# Designing a minibinder against a Nif11-like leader peptide

The target was a Nif11-like leader peptide family natural product from Cyanophyceae.

Target sequence: MDSKPLTGIELIDCARANAREGVATAAKLAGYGTEIDTFQQELQQACQDIGVEIHELNELIETPKTWPVPGFEVAPDSSSDL

Starting minibinder: SDEELANFLAILLRRSKVPKKGFRIIFRYLIRRSLRLAIRWVRKLFKYGFSYKDIMEMGKGLSPKDYREFEKVIAAQ

Backbone model:
Amino acid sequence: MDSKPLTGIELIDCARANAREGVATAAKLAGYGTEIDTFQQELQQACQDIGVEIHELNELIETPKTWPVPGFEVAPDSSSDL
Amino acid sequence: SDEELANFLAILLRRSKVPKKGFRIIFRYLIRRSLRLAIRWVRKLFKYGFSYKDIMEMGKGLSPKDYREFEKVIAAQ
Repeated sequence: MDSKPLTGIELIDCARANAREGVATAAKLAGYGTEIDTFQQELQQACQDIGVEIHELNELIETPKTWPVPGFEVAPDSSSDL
Repeated sequence: SDEELANFLAILLRRSKVPKKGFRIIFRYLIRRSLRLAIRWVRKLFKYGFSYKDIMEMGKGLSPKDYREFEKVIAAQ
């Protein structure tokens, strides 16, 4: 039923929803069984595809407050704000 | 819920080094799940600096009927 591993945005959603339950639980629910390393690699890949680098599952619990400002890319000397 | 996921992904994209690419991927996902939710995201896309052409290209995966509805709503913005 849920044995197929999730990828992409679906994996991010599952990982986010289950992050507080721990990495082993999140991996199992995402369809990776006990393959925690594979789960983490695929989660990092999914985030990297949208340009976000994460190192651990707990980073998905964090809720940043603001939407990116459209003018950031037209001001190269301000790139450190990203 | 899809709306909570969409809001989370928008916040996560704040950390992105390629935010336009990330928005395209997320928007294509959202439009396949809920045209209403995708339409609500159009305002965010315009605020983020996407052009009308950019947004219409993201809708090319839709059926012809859904594409015309999408186009009508975008043109009304």

All structures and outcomes described here were computed, with each design judged at its predicted interface, and none was measured.

## 1. L12Y + S16D

The first mutant, L12Y + S16D, was expected to reduce affinity greatly and could not be placed reliably on the target. In the starting binder, L12 on helix 1 lay against the target's V52 and L60, while the loop residue S16 hydrogen-bonded to the target's I50 backbone and touched G51. Either tyrosine's bulk or aspartate's charge may have been responsible. The starting design remained the parent sequence.

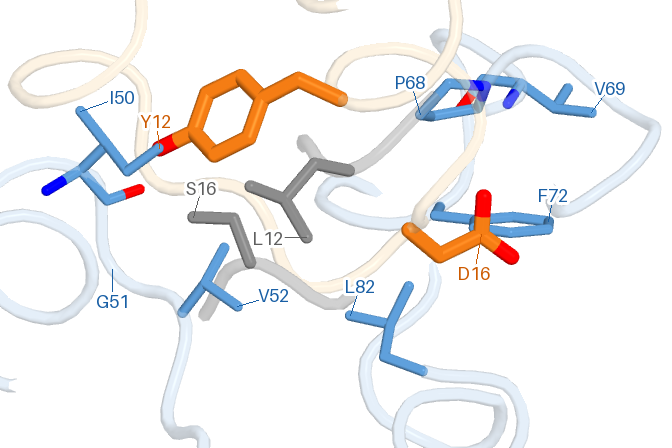
L12Y + S16D laid onto the parent's pose near target I50, G51 and V52, with old side chains gray, new ones orange and target residues blue. Dashes in these pictures mark polar contacts in a single prediction; some don't hold up in repeat predictions, and the text doesn't count them.

## 2. K17R

K17R left predicted affinity about the same and was not kept. Lysine and arginine at this loop position both formed a backbone-to-backbone hydrogen bond with the target's G51. Such a bond does not involve the side chain, which probably explains the tolerance.

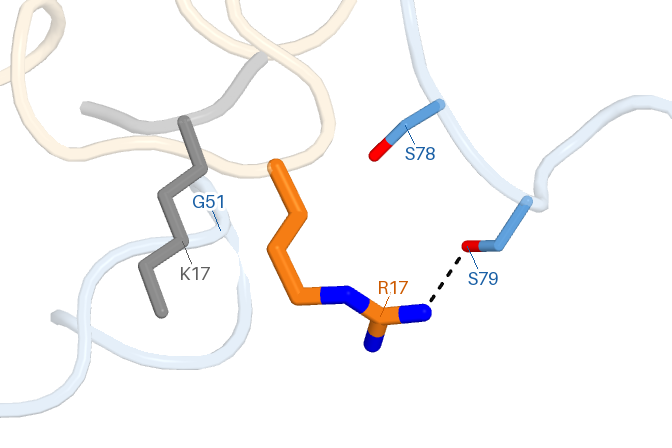
K17R near target G51, S78 and S79, with the old binder laid onto the new pose.

## 3. R15F

R15F came out behind in the prediction, with no dependable binding arrangement. The binder's R15, on helix 1, had formed a salt bridge with the target's E59. An uncharged aromatic ring cannot replace that pairing, a likely reason for the setback.

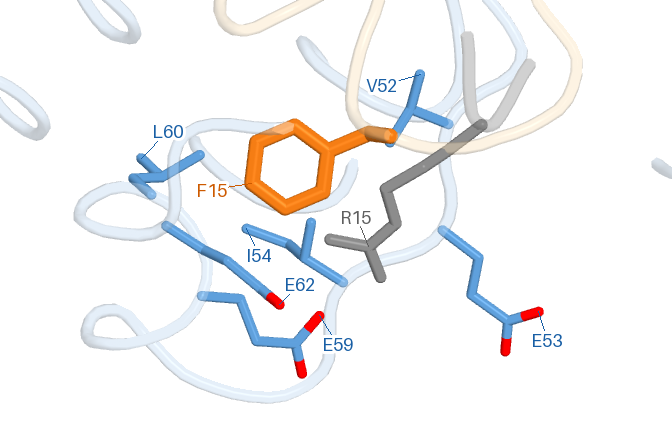
R15F laid onto the parent's pose near target V52, E59 and L60.

## 4. I11L

I11L produced a predicted gain and became the parent sequence. Isoleucine on helix 1 had only grazed the target's T63 and P64, and leucine similarly grazed W67.

The larger changes lay elsewhere, as the binder shifted. Its F8 reached the target's I12, its L12 met I50, and its Y29 hydrogen-bonded to D13, while its L13 and S16 lost their packing against I50 and G51, respectively. The benefit may have come from this repositioning.

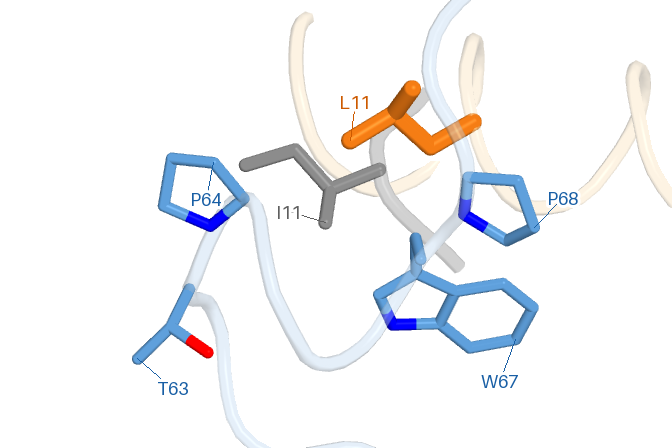
I11L beside target T63, P64 and W67.

## 5. L9F

L9F was expected to enhance affinity and was carried forward. In the parent sequence, this helix 1 leucine made only marginal contact with the target's I9. Phenylalanine rested against both I9 and D13, suggesting that the larger ring covered surface that leucine reached poorly.

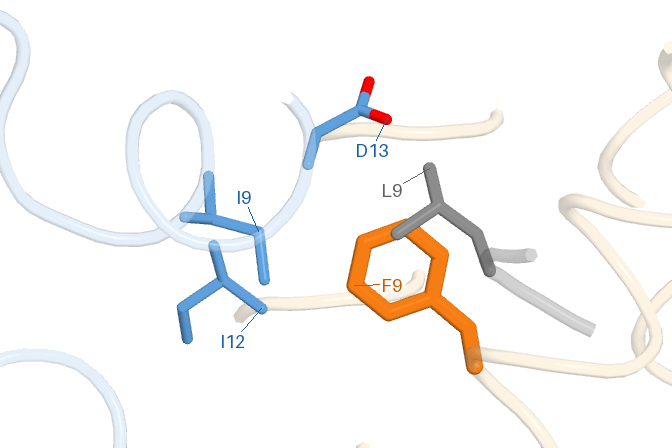
L9F beside target I9, I12 and D13.

## 6. F9L + Y48M

With F9L + Y48M, the prediction showed a large loss. The restored leucine only brushed the target's I9 and I12. On helix 3, Y48 had lightly touched the target's P70, whereas methionine found no lasting partner. The binder also moved, recovering the L13 and S16 packing but losing the contacts of F8 with target I12 and of Y29 with target D13.

Undoing L9F plausibly cost something, though Y48M was never tested alone and may have added to the loss.

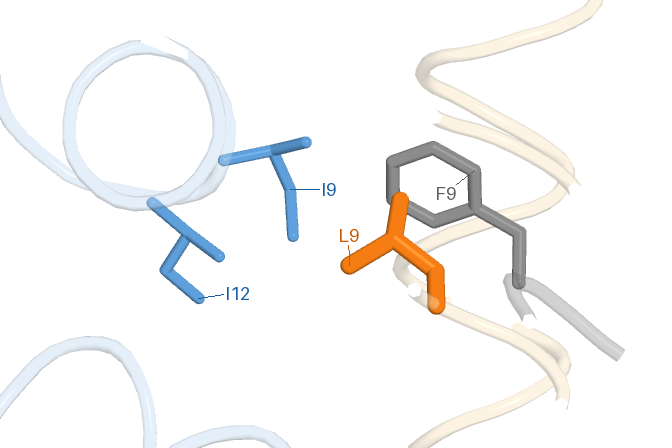
F9L near target I9 and I12, with the old binder laid onto the new pose.

## 7. E3Y + V18K

E3Y + V18K came out ahead in the prediction, and both mutations entered the parent sequence. Neither residue at position 3 on helix 1 engaged the target consistently. In the loop, V18 had skimmed the target's I50 and G51, and lysine settled against G51, as its long aliphatic stem allows. The pose shifted, and the binder's F9 lost contact with target D13.

The lysine contact offered a possible explanation, but the contributions of the two mutations could not be separated.

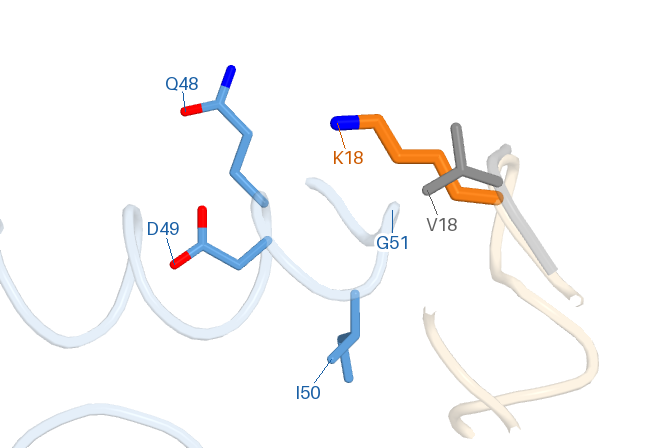
V18K beside target D49, I50 and G51.

## 8. R15Q + S16V

A large predicted loss followed R15Q + S16V. The binder's R15 had lain against the target's V52 and paired with E59, but neutral glutamine moved to W67 and P68. Valine touched target G51 and, lacking a hydroxyl, gave up serine's hydrogen bond to the I50 backbone.

As the binder shifted, its K17 and K18 lost their contacts with target G51, and its K21 lost a hydrogen bond to the D49 backbone. Together, the mutations appeared to loosen the attachment around the loop.

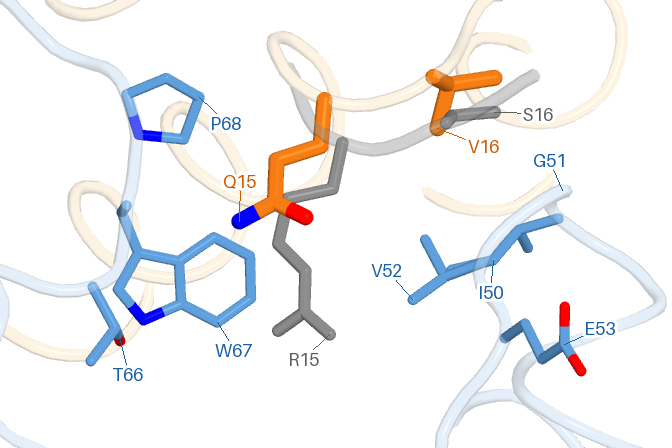
R15Q + S16V near target I50, G51, V52 and W67.

## 9. F8D

F8D fell far behind in the prediction. The phenylalanine on helix 1 had nestled against the target's I12, R16 and L60. Aspartate retained only R16, with which it formed a salt bridge, and the shifted binder lost other packing, including that of I25 against target I9. The new charge pair apparently could not compensate for the lost hydrophobic coverage.

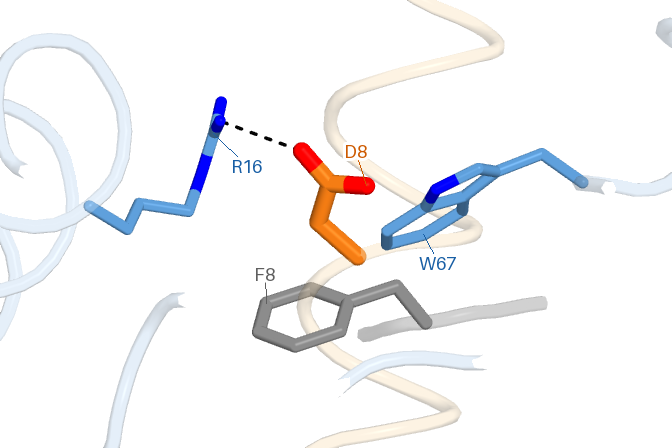
F8D near target R16 and W67, with the old binder laid onto the new pose.

## 10. F8W

F8W made little difference to predicted affinity, so phenylalanine stayed. Tryptophan preserved the contacts with the target's I12, R16 and L60 and added a hydrogen bond to the L60 backbone. In the adjusted pose, the binder's F9 regained target D13, while its K21 lost the hydrogen bond to D49. Either aromatic ring seemed sufficient here.

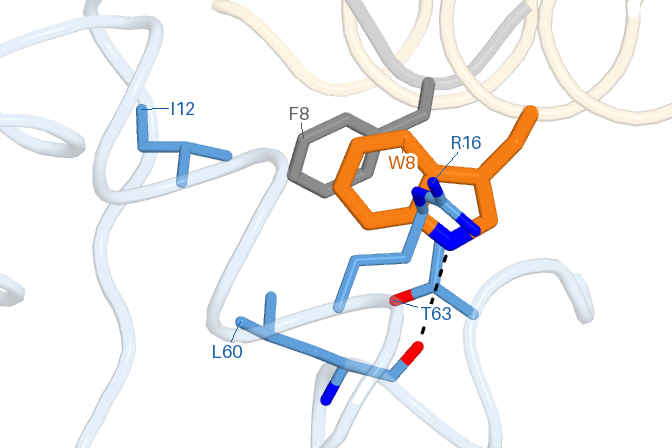
F8W beside target I12, R16 and L60.

## 11. L5S

The L5S mutant finished level with the parent sequence in the prediction and was not adopted. Leucine, near the start of helix 1, had leaned on the target's R16. Serine hydrogen-bonded to that arginine instead, and a shift brought the binder's F9 against target D13. Arginine offers both a hydrocarbon stem and a polar tip, which may explain why either side chain served.

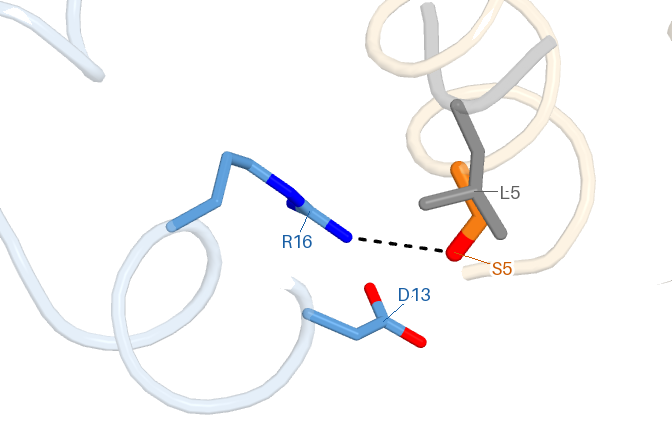
L5S beside target D13 and R16.

## 12. L12S

L12S was expected to reduce affinity sharply, and the modelled complex became uncertain. The binder's leucine had filled the space against the target's I50 and V52. Serine is small and polar, so it probably left this hydrophobic surface uncovered. Because the mutation was made alone, it pointed directly to the importance of L12.

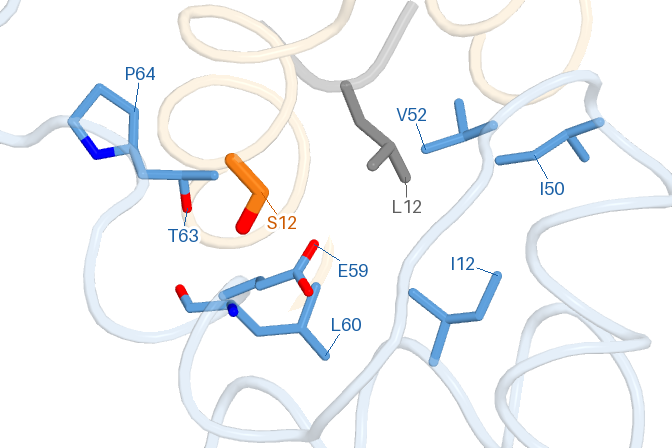
L12S laid onto the parent's pose near target I50, V52 and L60.

## 13. G22N

G22N brought a large predicted loss and left no trustworthy placement for the binder. The glycine, on helix 2, had only just reached the target's I50, so lost contact alone did not explain the result. A side chain here may have crowded the target or disturbed the binder's own conformation.

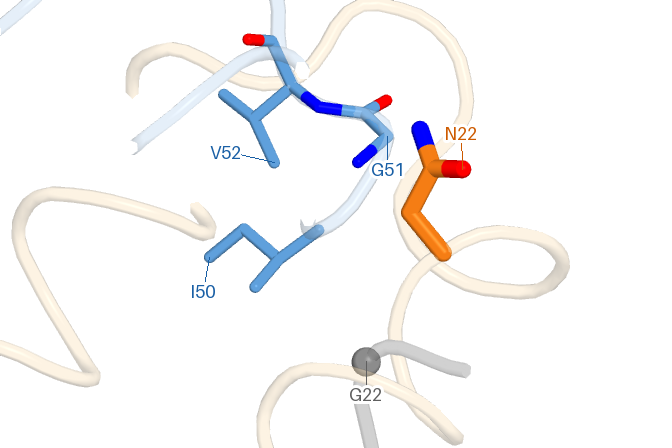
G22N laid onto the parent's pose near target I50, G51 and V52.

## 14. L12K + R32N

The pair L12K + R32N came out far behind in the prediction, without a well-defined complex. Lysine introduced a charge where leucine had met the target's I50 and V52. On helix 2, asparagine removed the charge behind R32's salt bridge with target E10. The result was consistent with the sensitivity of position 12, although both mutations could have contributed.

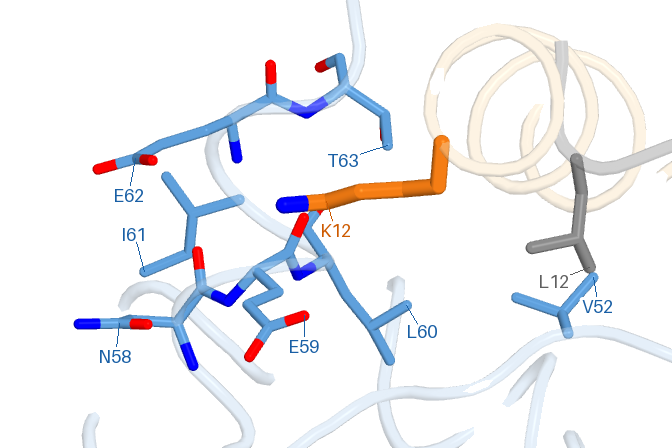
L12K laid onto the parent's pose near target V52, E59 and L60.

## 15. S16W

For S16W, the predicted loss was large. Tryptophan lay against the target's V52 but did not keep serine's hydrogen bond to the I50 backbone. The binder shifted, bringing its I26 to target I9 while pulling L12 from target I50 and R15 from V52. This loop position appeared to need a small hydrogen-bond donor more than extra hydrophobic surface.

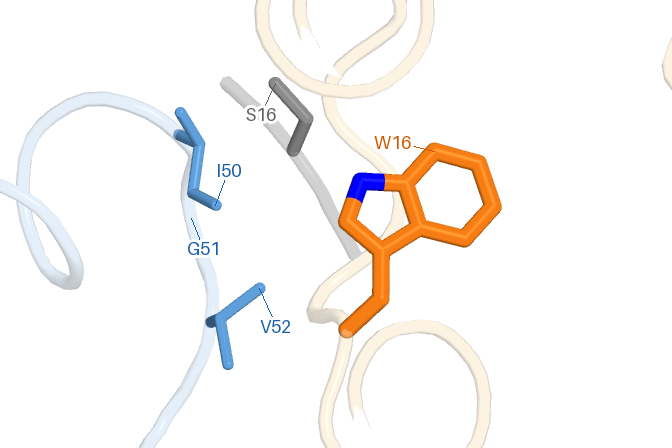
S16W near target I50, G51 and V52, with the old binder laid onto the new pose.

## 16. L11I

The reversion L11I was roughly neutral in the prediction, and leucine was retained. By now, the binder's L11 sat against the target's P64 and W67; isoleucine, in a shifted pose, met T63 and W67. Leucine's earlier advantage therefore seemed to depend on the rest of the sequence, which had since changed.

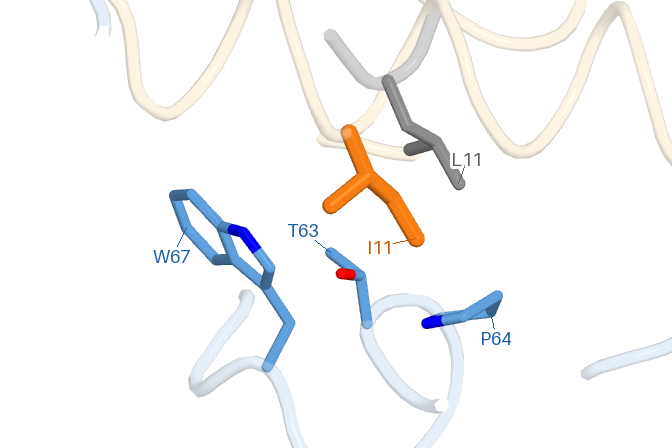
L11I beside target T63, P64 and W67.

## 17. R15L + S16D

R15L + S16D was expected to reduce affinity substantially and yielded no convincing pose. Leucine might have replaced arginine's contact with the target's V52, but not its salt bridge with E59. Aspartate normally cannot donate a side-chain hydrogen bond, as serine probably did to the target's I50 backbone. Neither mutation was isolated, but both fitted the earlier losses at these positions.

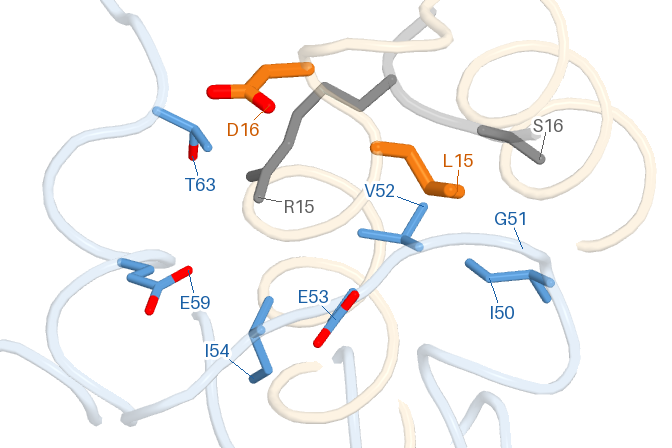
R15L + S16D laid onto the parent's pose near target I50, V52 and E59.

## 18. L11V

Predicted affinity was essentially unchanged by L11V, which was not kept. As with isoleucine, the pose shifted and the side chain exchanged the target's P64 for T63 while staying against W67. In this background, any of the three branched hydrophobic residues appeared adequate.

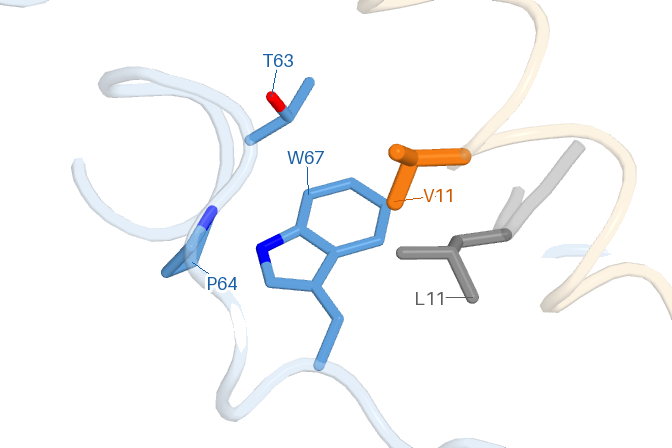
L11V beside target T63, P64 and W67.

## 19. R32K

R32K gave neither a clear gain nor a clear loss in the prediction, and arginine stayed. Lysine preserved the positive charge but not the salt bridge with the target's E10, and the shifted binder also lost the bridge between its R15 and target E59. The contacts did not explain this neutral result. It suggested that neither bridge was indispensable and that R15's value might lie partly in its charge or shape.

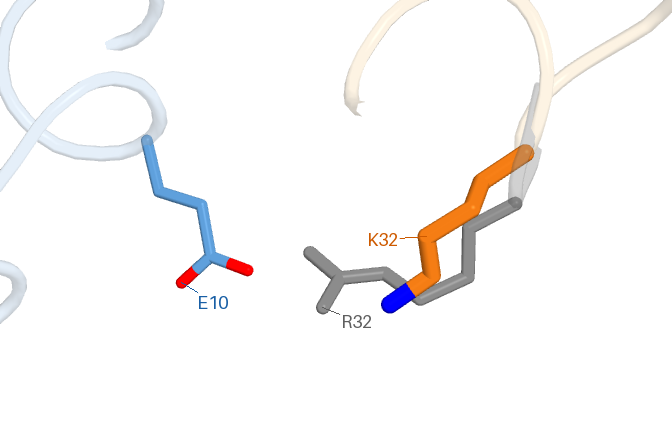
R32K near target E10.

## What the target favored

The best design was mutant 7, which carried E3Y, L9F, I11L and V18K. It came out far ahead of the starting design in the prediction, with a confidently modelled interface.

Final minibinder: SDYELANFFALLLRRSKKPKKGFRIIFRYLIRRSLRLAIRWVRKLFKYGFSYKDIMEMGKGLSPKDYREFEKVIAAQ

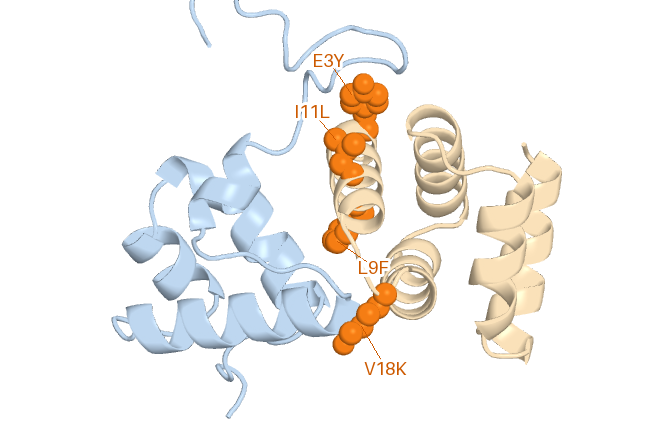
The final complex, with the target pale blue, the binder pale orange and side chains that differ from the start shown as orange spheres.

The predictions favored a hydrophobic face on the binder's helix 1. This meant phenylalanine or tryptophan at position 8 against target I12, R16 and L60, phenylalanine at 9 against target I9 and I12, and leucine at 12 against target I50 and V52. Position 11 accepted leucine, isoleucine or valine beside target W67, and position 5 accepted leucine or serine.

Around the loop, they favored arginine at binder position 15, near target V52 and E59, and serine at 16, bonded to the target's I50 backbone. Position 17 bound target G51 through its backbone and took lysine or arginine. The binder's K18 also met G51, though its benefit was seen only together with E3Y.

On helix 2, glycine was preferred to asparagine at position 22, while position 32 tolerated lysine. The binder's K21, I25, Y29 and R33 completed this side of the interface at target D49, I50, I9, E10 and D13, but were never varied. On helix 3, Y48 met target W67.

The changes to avoid, according to the predictions, were aspartate at binder position 8, small or polar residues at 12, uncharged residues at 15, bulk or loss of the hydrogen bond at 16, and asparagine at 22.